Nanobody variants against an acyl dehydratase

The target is an acyl dehydratase from Pseudomonadota, or possibly one domain of it. The site is a beta strand with neighbouring helices and loops, met chiefly by the nanobody's CDR3 loop. All structures and binding outcomes here are computed predictions, not laboratory measurements.

Target sequence: MELDRSLVGSATAPFVVEVEKGAIRAFADAIGDDNRLARDEDFARSKGYGGLVAPPTFPASFRPPERQPWLLGLDEGRILAGEQYFKYARPVVSGDVLTCRLHFVRVDEKAGRSGAMLLVVQELRAADAHGDLVVANGRVVIYRAAGRLPAA

Starting nanobody: QVQLQESGGGLVQAGGSLRLSCAASGRTISTMTVGWYRQAPGKEREFVATITSSGSTNYADSVKGRFTISRDNAKNTVYLQMNSLKPEDTAVYYCAAMDRRDDDTGYYLHLSYYWGQGTQVTVSS

Co-folded model of the target and the binder:
Amino acid sequence: MELDRSLVGSATAPFVVEVEKGAIRAFADAIGDDNRLARDEDFARSKGYGGLVAPPTFPASFRPPERQPWLLGLDEGRILAGEQYFKYARPVVSGDVLTCRLHFVRVDEKAGRSGAMLLVVQELRAADAHGDLVVANGRVVIYRAAGRLPAA
Amino acid sequence: QVQLQESGGGLVQAGGSLRLSCAASGRTISTMTVGWYRQAPGKEREFVATITSSGSTNYADSVKGRFTISRDNAKNTVYLQMNSLKPEDTAVYYCAAMDRRDDDTGYYLHLSYYWGQGTQVTVSS
Repeated sequence: MELDRSLVGSATAPFVVEVEKGAIRAFADAIGDDNRLARDEDFARSKGYGGLVAPPTFPASFRPPERQPWLLGLDEGRILAGEQYFKYARPVVSGDVLTCRLHFVRVDEKAGRSGAMLLVVQELRAADAHGDLVVANGRVVIYRAAGRLPAA
Repeated sequence: QVQLQESGGGLVQAGGSLRLSCAASGRTISTMTVGWYRQAPGKEREFVATITSSGSTNYADSVKGRFTISRDNAKNTVYLQMNSLKPEDTAVYYCAAMDRRDDDTGYYLHLSYYWGQGTQVTVSS
């Protein structure tokens, strides 16, 4: 199945992430990050934070409960992770309650070593209880061509 | 730009061993986290193992104790030693390198993923 570009500009329904101390610690363990701010709450508070400070890539764990509509029916074998970025207004800390939406931002087309590919740009935006943006997590997914020869 | 090339795949009997290599060119990967992933026909690509720039390793539960990831930064290469192979390990194995760039302010983090072309591993019973 090919990508439905008419869905560019759409977003998922909102979902809530409650940032728990245990989740921060488990994430830090999984990525081998031994930064004390993510593990020692008294230390983090002594540095002026409201709780444990999540590792910078922690928002990658904020996943919509349902697969985003623009990826439904695509060939999983043609999907690769391309790039990811995180833009912070402030660090994510334990105790945060964040309302998240995943946005379908744009599609770029590039020629690759194995043929044409689509760069599907998605951005998860997490806002606090006041509606203020905390972090945007952009994910660029590569959708490779089906591998057909030209103009048969 | 980083180019990755896997090698060392092949056909092996169950219980056997293989050593995969992931050689990088274009840039050093010594500062990058590098991982091995595998994909069986009709399935999603799945995590196998990672090694950070500091040498910390992580493994999928299904391979712990049997597979060992290592790196040789002088050769710009990452290895996957696979022992006690099972038919369920049959897949195309890919290496991937993750390049991380922070800005000076700490407000922006960018990750770029570089993928190899894959090497076939087939384990016969």

Residues are numbered sequentially along each chain, not by an antibody scheme. Each mutant is made from the best design so far, called the template, and compared with it.

Is predicted binding impaired by H110G, which removes a CDR3 histidine that rests against target E83 and hydrogen-bonds to it? Yes, it is impaired, and the mutant cannot be placed reliably on the target. Glycine has no side chain to offer E83 and may also loosen the loop.

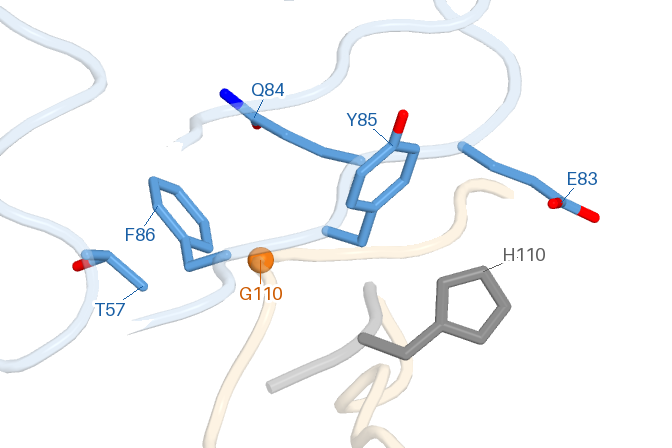
H110G near target E83, Q84 and Y85, with the old side chain gray, the new residue orange and the target blue. Each close-up shows one of several predicted models, with close polar atoms joined by dashes; some don't hold up in repeat predictions, and the text doesn't count them.

In CDR3, S112 grazes target G82 and E83, while Y113 lies against G82 and shares a backbone hydrogen bond with it. Are S112N and Y113M together expected to increase affinity? No; a decrease is expected, and the pose becomes uncertain. Losing the aromatic ring may matter, but the two changes cannot be separated.

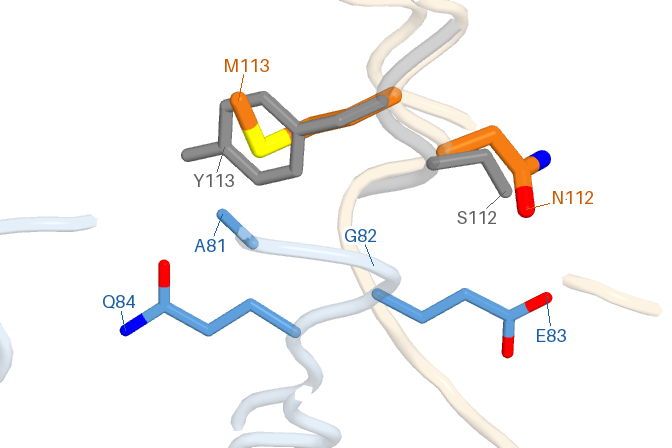
S112N and Y113M beside target A81, G82, E83 and Q84.

Binder L109, in CDR3, nestles against target P56 and F86 and pairs its backbone with F86. Does the L109R mutant bind less well than the template in the prediction? Yes, less well, and no dependable pose emerges. A long, charged side chain probably suits this nonpolar patch poorly.

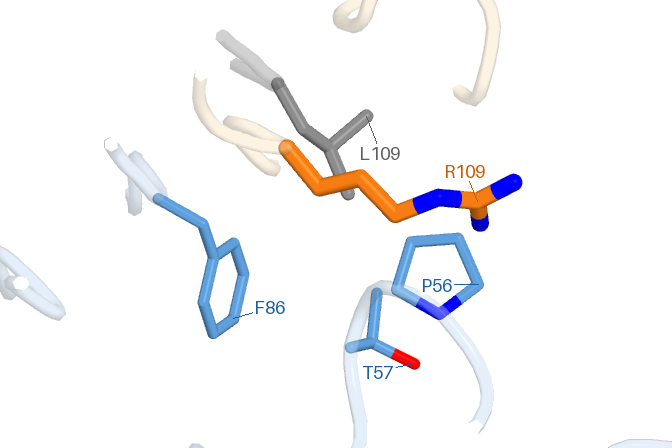
L109R beside target P56, T57 and F86.

CDR3 residues L111 and Y113 lie against target Q84 and G82 respectively, each with a backbone hydrogen bond. Is modelled binding impaired by L111S with Y113N? Yes, and the binder's placement is unclear. Small polar residues plausibly cover the strand less well, though either change could be responsible.

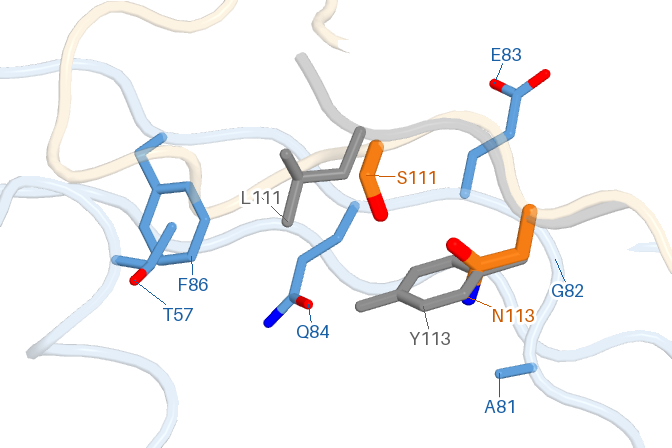
L111S and Y113N near target T57, G82, Q84 and F86.

Is Y113V alone, replacing the tyrosine that sits on target G82, expected to increase affinity? No; a decrease is expected, with no trustworthy pose. Valine can make the same backbone bond in principle, so the tyrosine side chain itself seems to matter. The starting design is still the template.

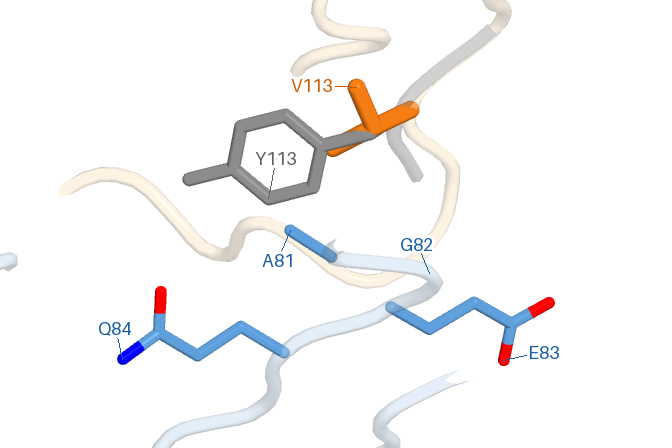
Y113V beside target A81, G82, E83 and Q84.

Binder Y107, in CDR3, leans on target Y88 and A89 and bonds to Y88 backbone to backbone. Is the Y107R mutant predicted to bind less well than the template? No, it is predicted to bind better, and it becomes the template. R107 keeps the backbone bond but not the packing. Elsewhere, binder L111 gains contact with target T57, and binder Y113 loses its backbone bond to G82. These contacts do not clearly explain the gain.

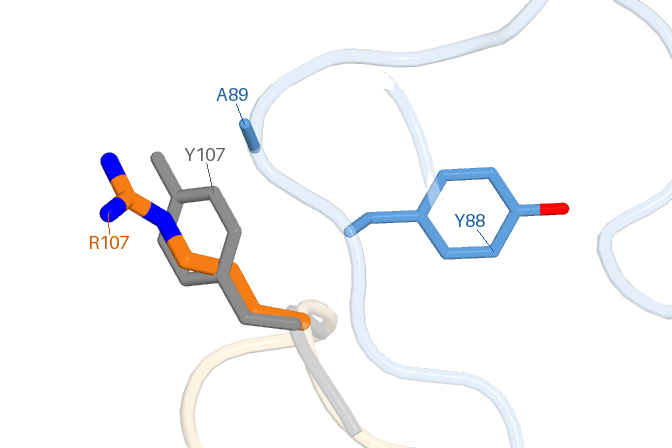
Y107R beside target Y88 and A89.

In CDR2, T52 touches target I31, while binder R107 holds the backbone of Y88. Is predicted binding impaired by T52H with R107D? Yes, and the pair is dropped. Both new residues keep those contacts, but binder H110 loses its hydrogen bond to E83. That loss may contribute, though it cannot be assigned to either change.

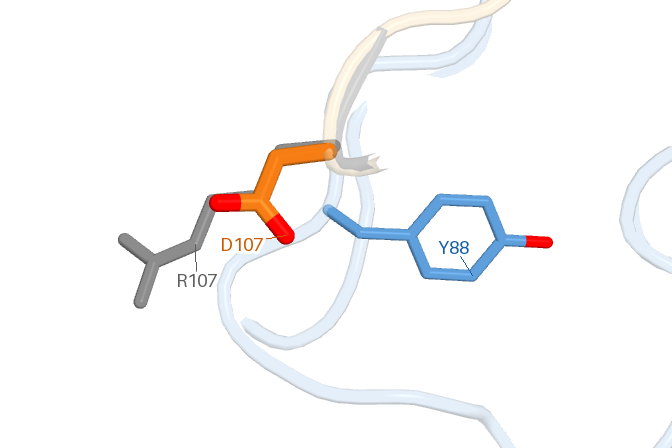
R107D beside target Y88.

In the template, Y113 rests on target G82 and hydrogen-bonds to Q84. Is Y113E expected to increase affinity? No; a large decrease is expected, and the mutant has no reliable placement. Glutamate gives up the ring and brings a negative charge near target E83, both likely costs.

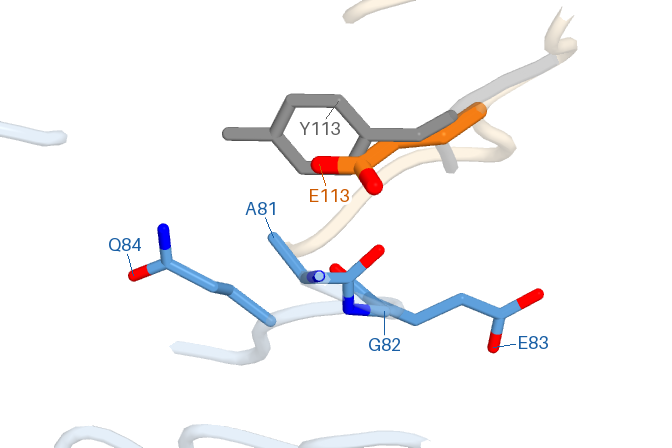
Y113E beside target A81, G82, E83 and Q84.

Binder S112 only brushes target E83. Does the S112A mutant bind less well than the template in the model? Yes, less well. A112 skims G82 and E83, binder Y113 regains its backbone bond to G82, and binder L111 loses contact with target T57. A polar side chain may be preferable beside E83, but the contacts leave the cause open.

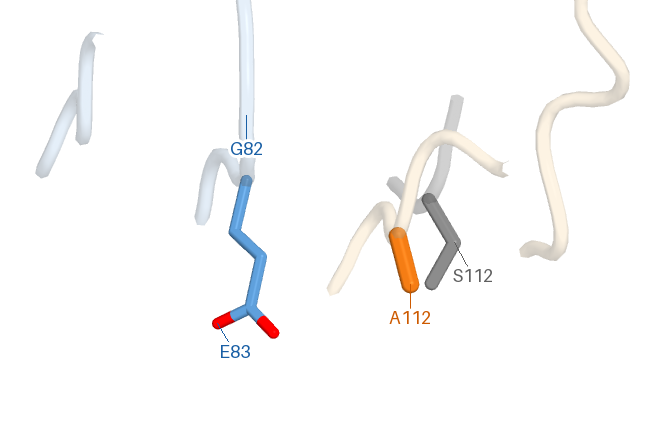
S112A beside target G82 and E83.

In CDR2, S56 scarcely reaches target G32, much as S112 scarcely reaches E83. Is predicted binding impaired by S56F with S112K? Not at all; it is greatly enhanced, and both changes enter the template. F56 settles against G32, and K112 against E83. Binder Y113 recovers its backbone bond to G82, while H110 stops packing against E83 and L111 against target T57. A ring covering the target loop and a positive charge beside glutamate could both help, but neither is tested alone.

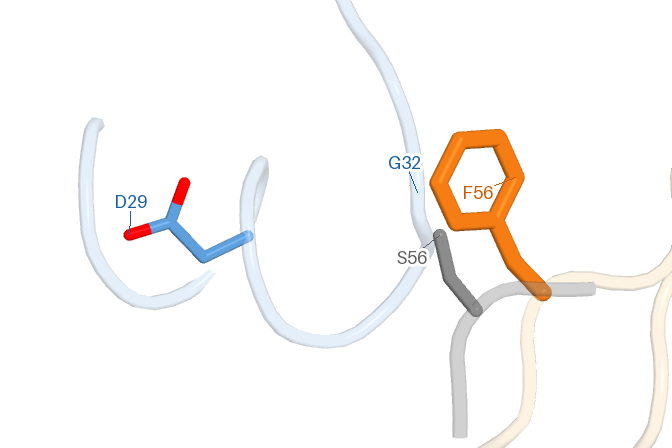
S56F beside target D29 and G32.

Binder L111 pairs its backbone with target Q84 and presses against Q84 and F86. Is L111I expected to increase affinity? Yes, an increase is expected, and the change is carried forward. I111 keeps the backbone bond without that packing, so added contact is not the explanation. Isoleucine branches close to the backbone and may favor the extended shape needed for strand pairing.

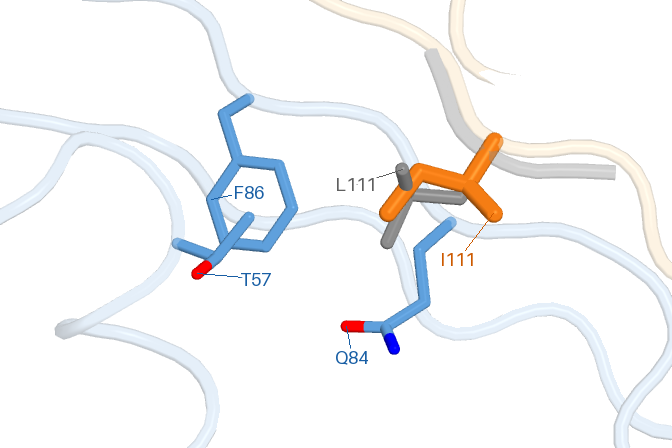
L111I beside target T57, Q84 and F86.

In CDR2, F56 now covers target I31 and G32, while N58 touches A30 and hydrogen-bonds to its backbone. Is a mutant with F56I and N58W predicted to bind less well than the template? Yes, less well. I56 retains only G32, and W58 touches A30 without the hydrogen bond. Either loss could account for the decline.

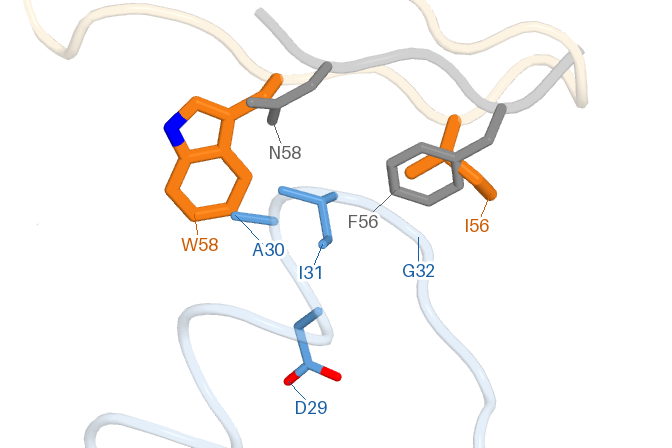
F56I and N58W beside target D29, A30, I31 and G32.

Is computed binding impaired by F56M with I111R, which replace the ring over target I31 and G32 and the isoleucine paired with Q84? Yes, severely. M56 makes no lasting contact, although R111 keeps the backbone bond. Binder N58 lets go of A30, and Y113 loses its hydrogen bond to Q84. Both CDR2 and CDR3 appear disturbed, and the share of each change is unknown.

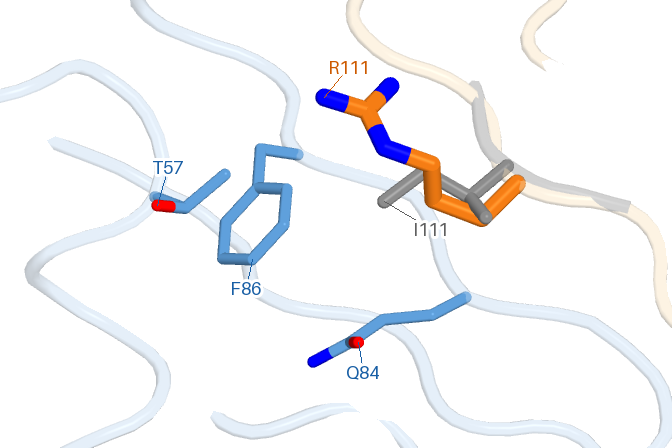
I111R beside target T57, Q84 and F86.

Is R107N, at the position that meets target Y88 through its backbone, expected to increase affinity? No; essentially no change is expected, and the template keeps arginine. N107 makes the same backbone bond, suggesting that a positive charge is not needed here.

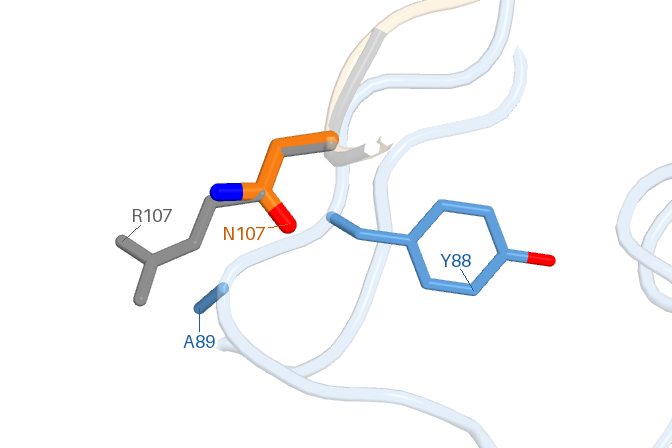
R107N beside target Y88 and A89.

Binder I111 is hydrogen-bonded to the backbone of target Q84. Is the I111N mutant predicted to bind less well than the template? Yes, far less well, and its pose is unresolved. Asparagine is polar and less inclined to form strands, so it may undermine the pairing of CDR3 with the target.

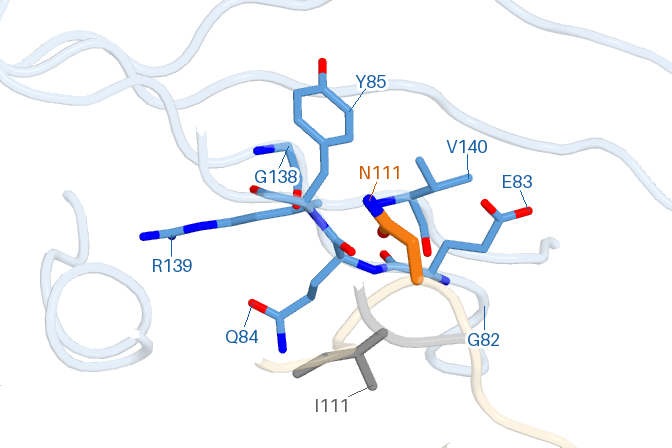
I111N near target G82, E83, Q84, Y85 and V140.

The best design overall carries S56F, Y107R, L111I and S112K. It is predicted to bind far better than the start, with a confidently modelled interface.

Its sequence: QVQLQESGGGLVQAGGSLRLSCAASGRTISTMTVGWYRQAPGKEREFVATITSSGFTNYADSVKGRFTISRDNAKNTVYLQMNSLKPEDTAVYYCAAMDRRDDDTGRYLHIKYYWGQGTQVTVSS

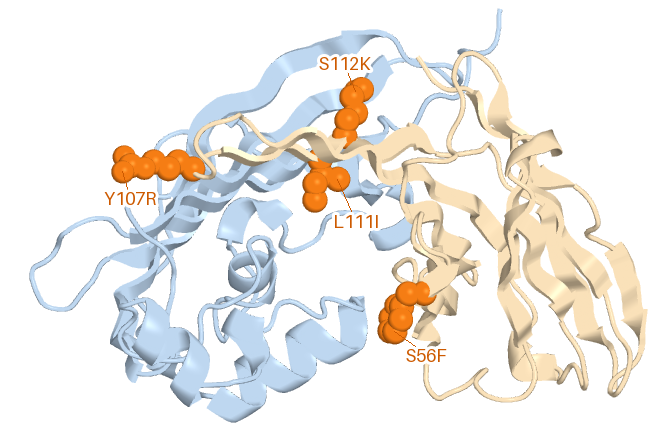
The whole final complex, with the target pale blue, the binder pale orange and the side chains that differ from the start as orange spheres.

The predictions favor a binder whose CDR3 runs along the target strand, with positions 107, 109, 111 and 113 bonding through their backbones to target Y88, F86, Q84 and G82. Side chains still matter along this stretch. Leucine suits 109, against target P56 and F86, and isoleucine does best at 111. Tyrosine at 113 covers target A81 to E83 and hydrogen-bonds to Q84. Position 107 is more tolerant, accepting arginine or asparagine about equally.

Beside target E83, the favored design offers a hydrogen bond from H110 and a salt bridge from K112. In CDR2, it lays aromatic F56 over I31 and G32 and keeps N58 bonded to the backbone of A30, although these two positions are only varied alongside other changes. Binder Y108 and framework residues E44, R45 and W115 also touch the target but remain untested.

The predictions argue against arginine at 109, glycine at 110, polar or charged residues at 111, alanine at 112, and giving up the tyrosine ring at 113, above all for glutamate.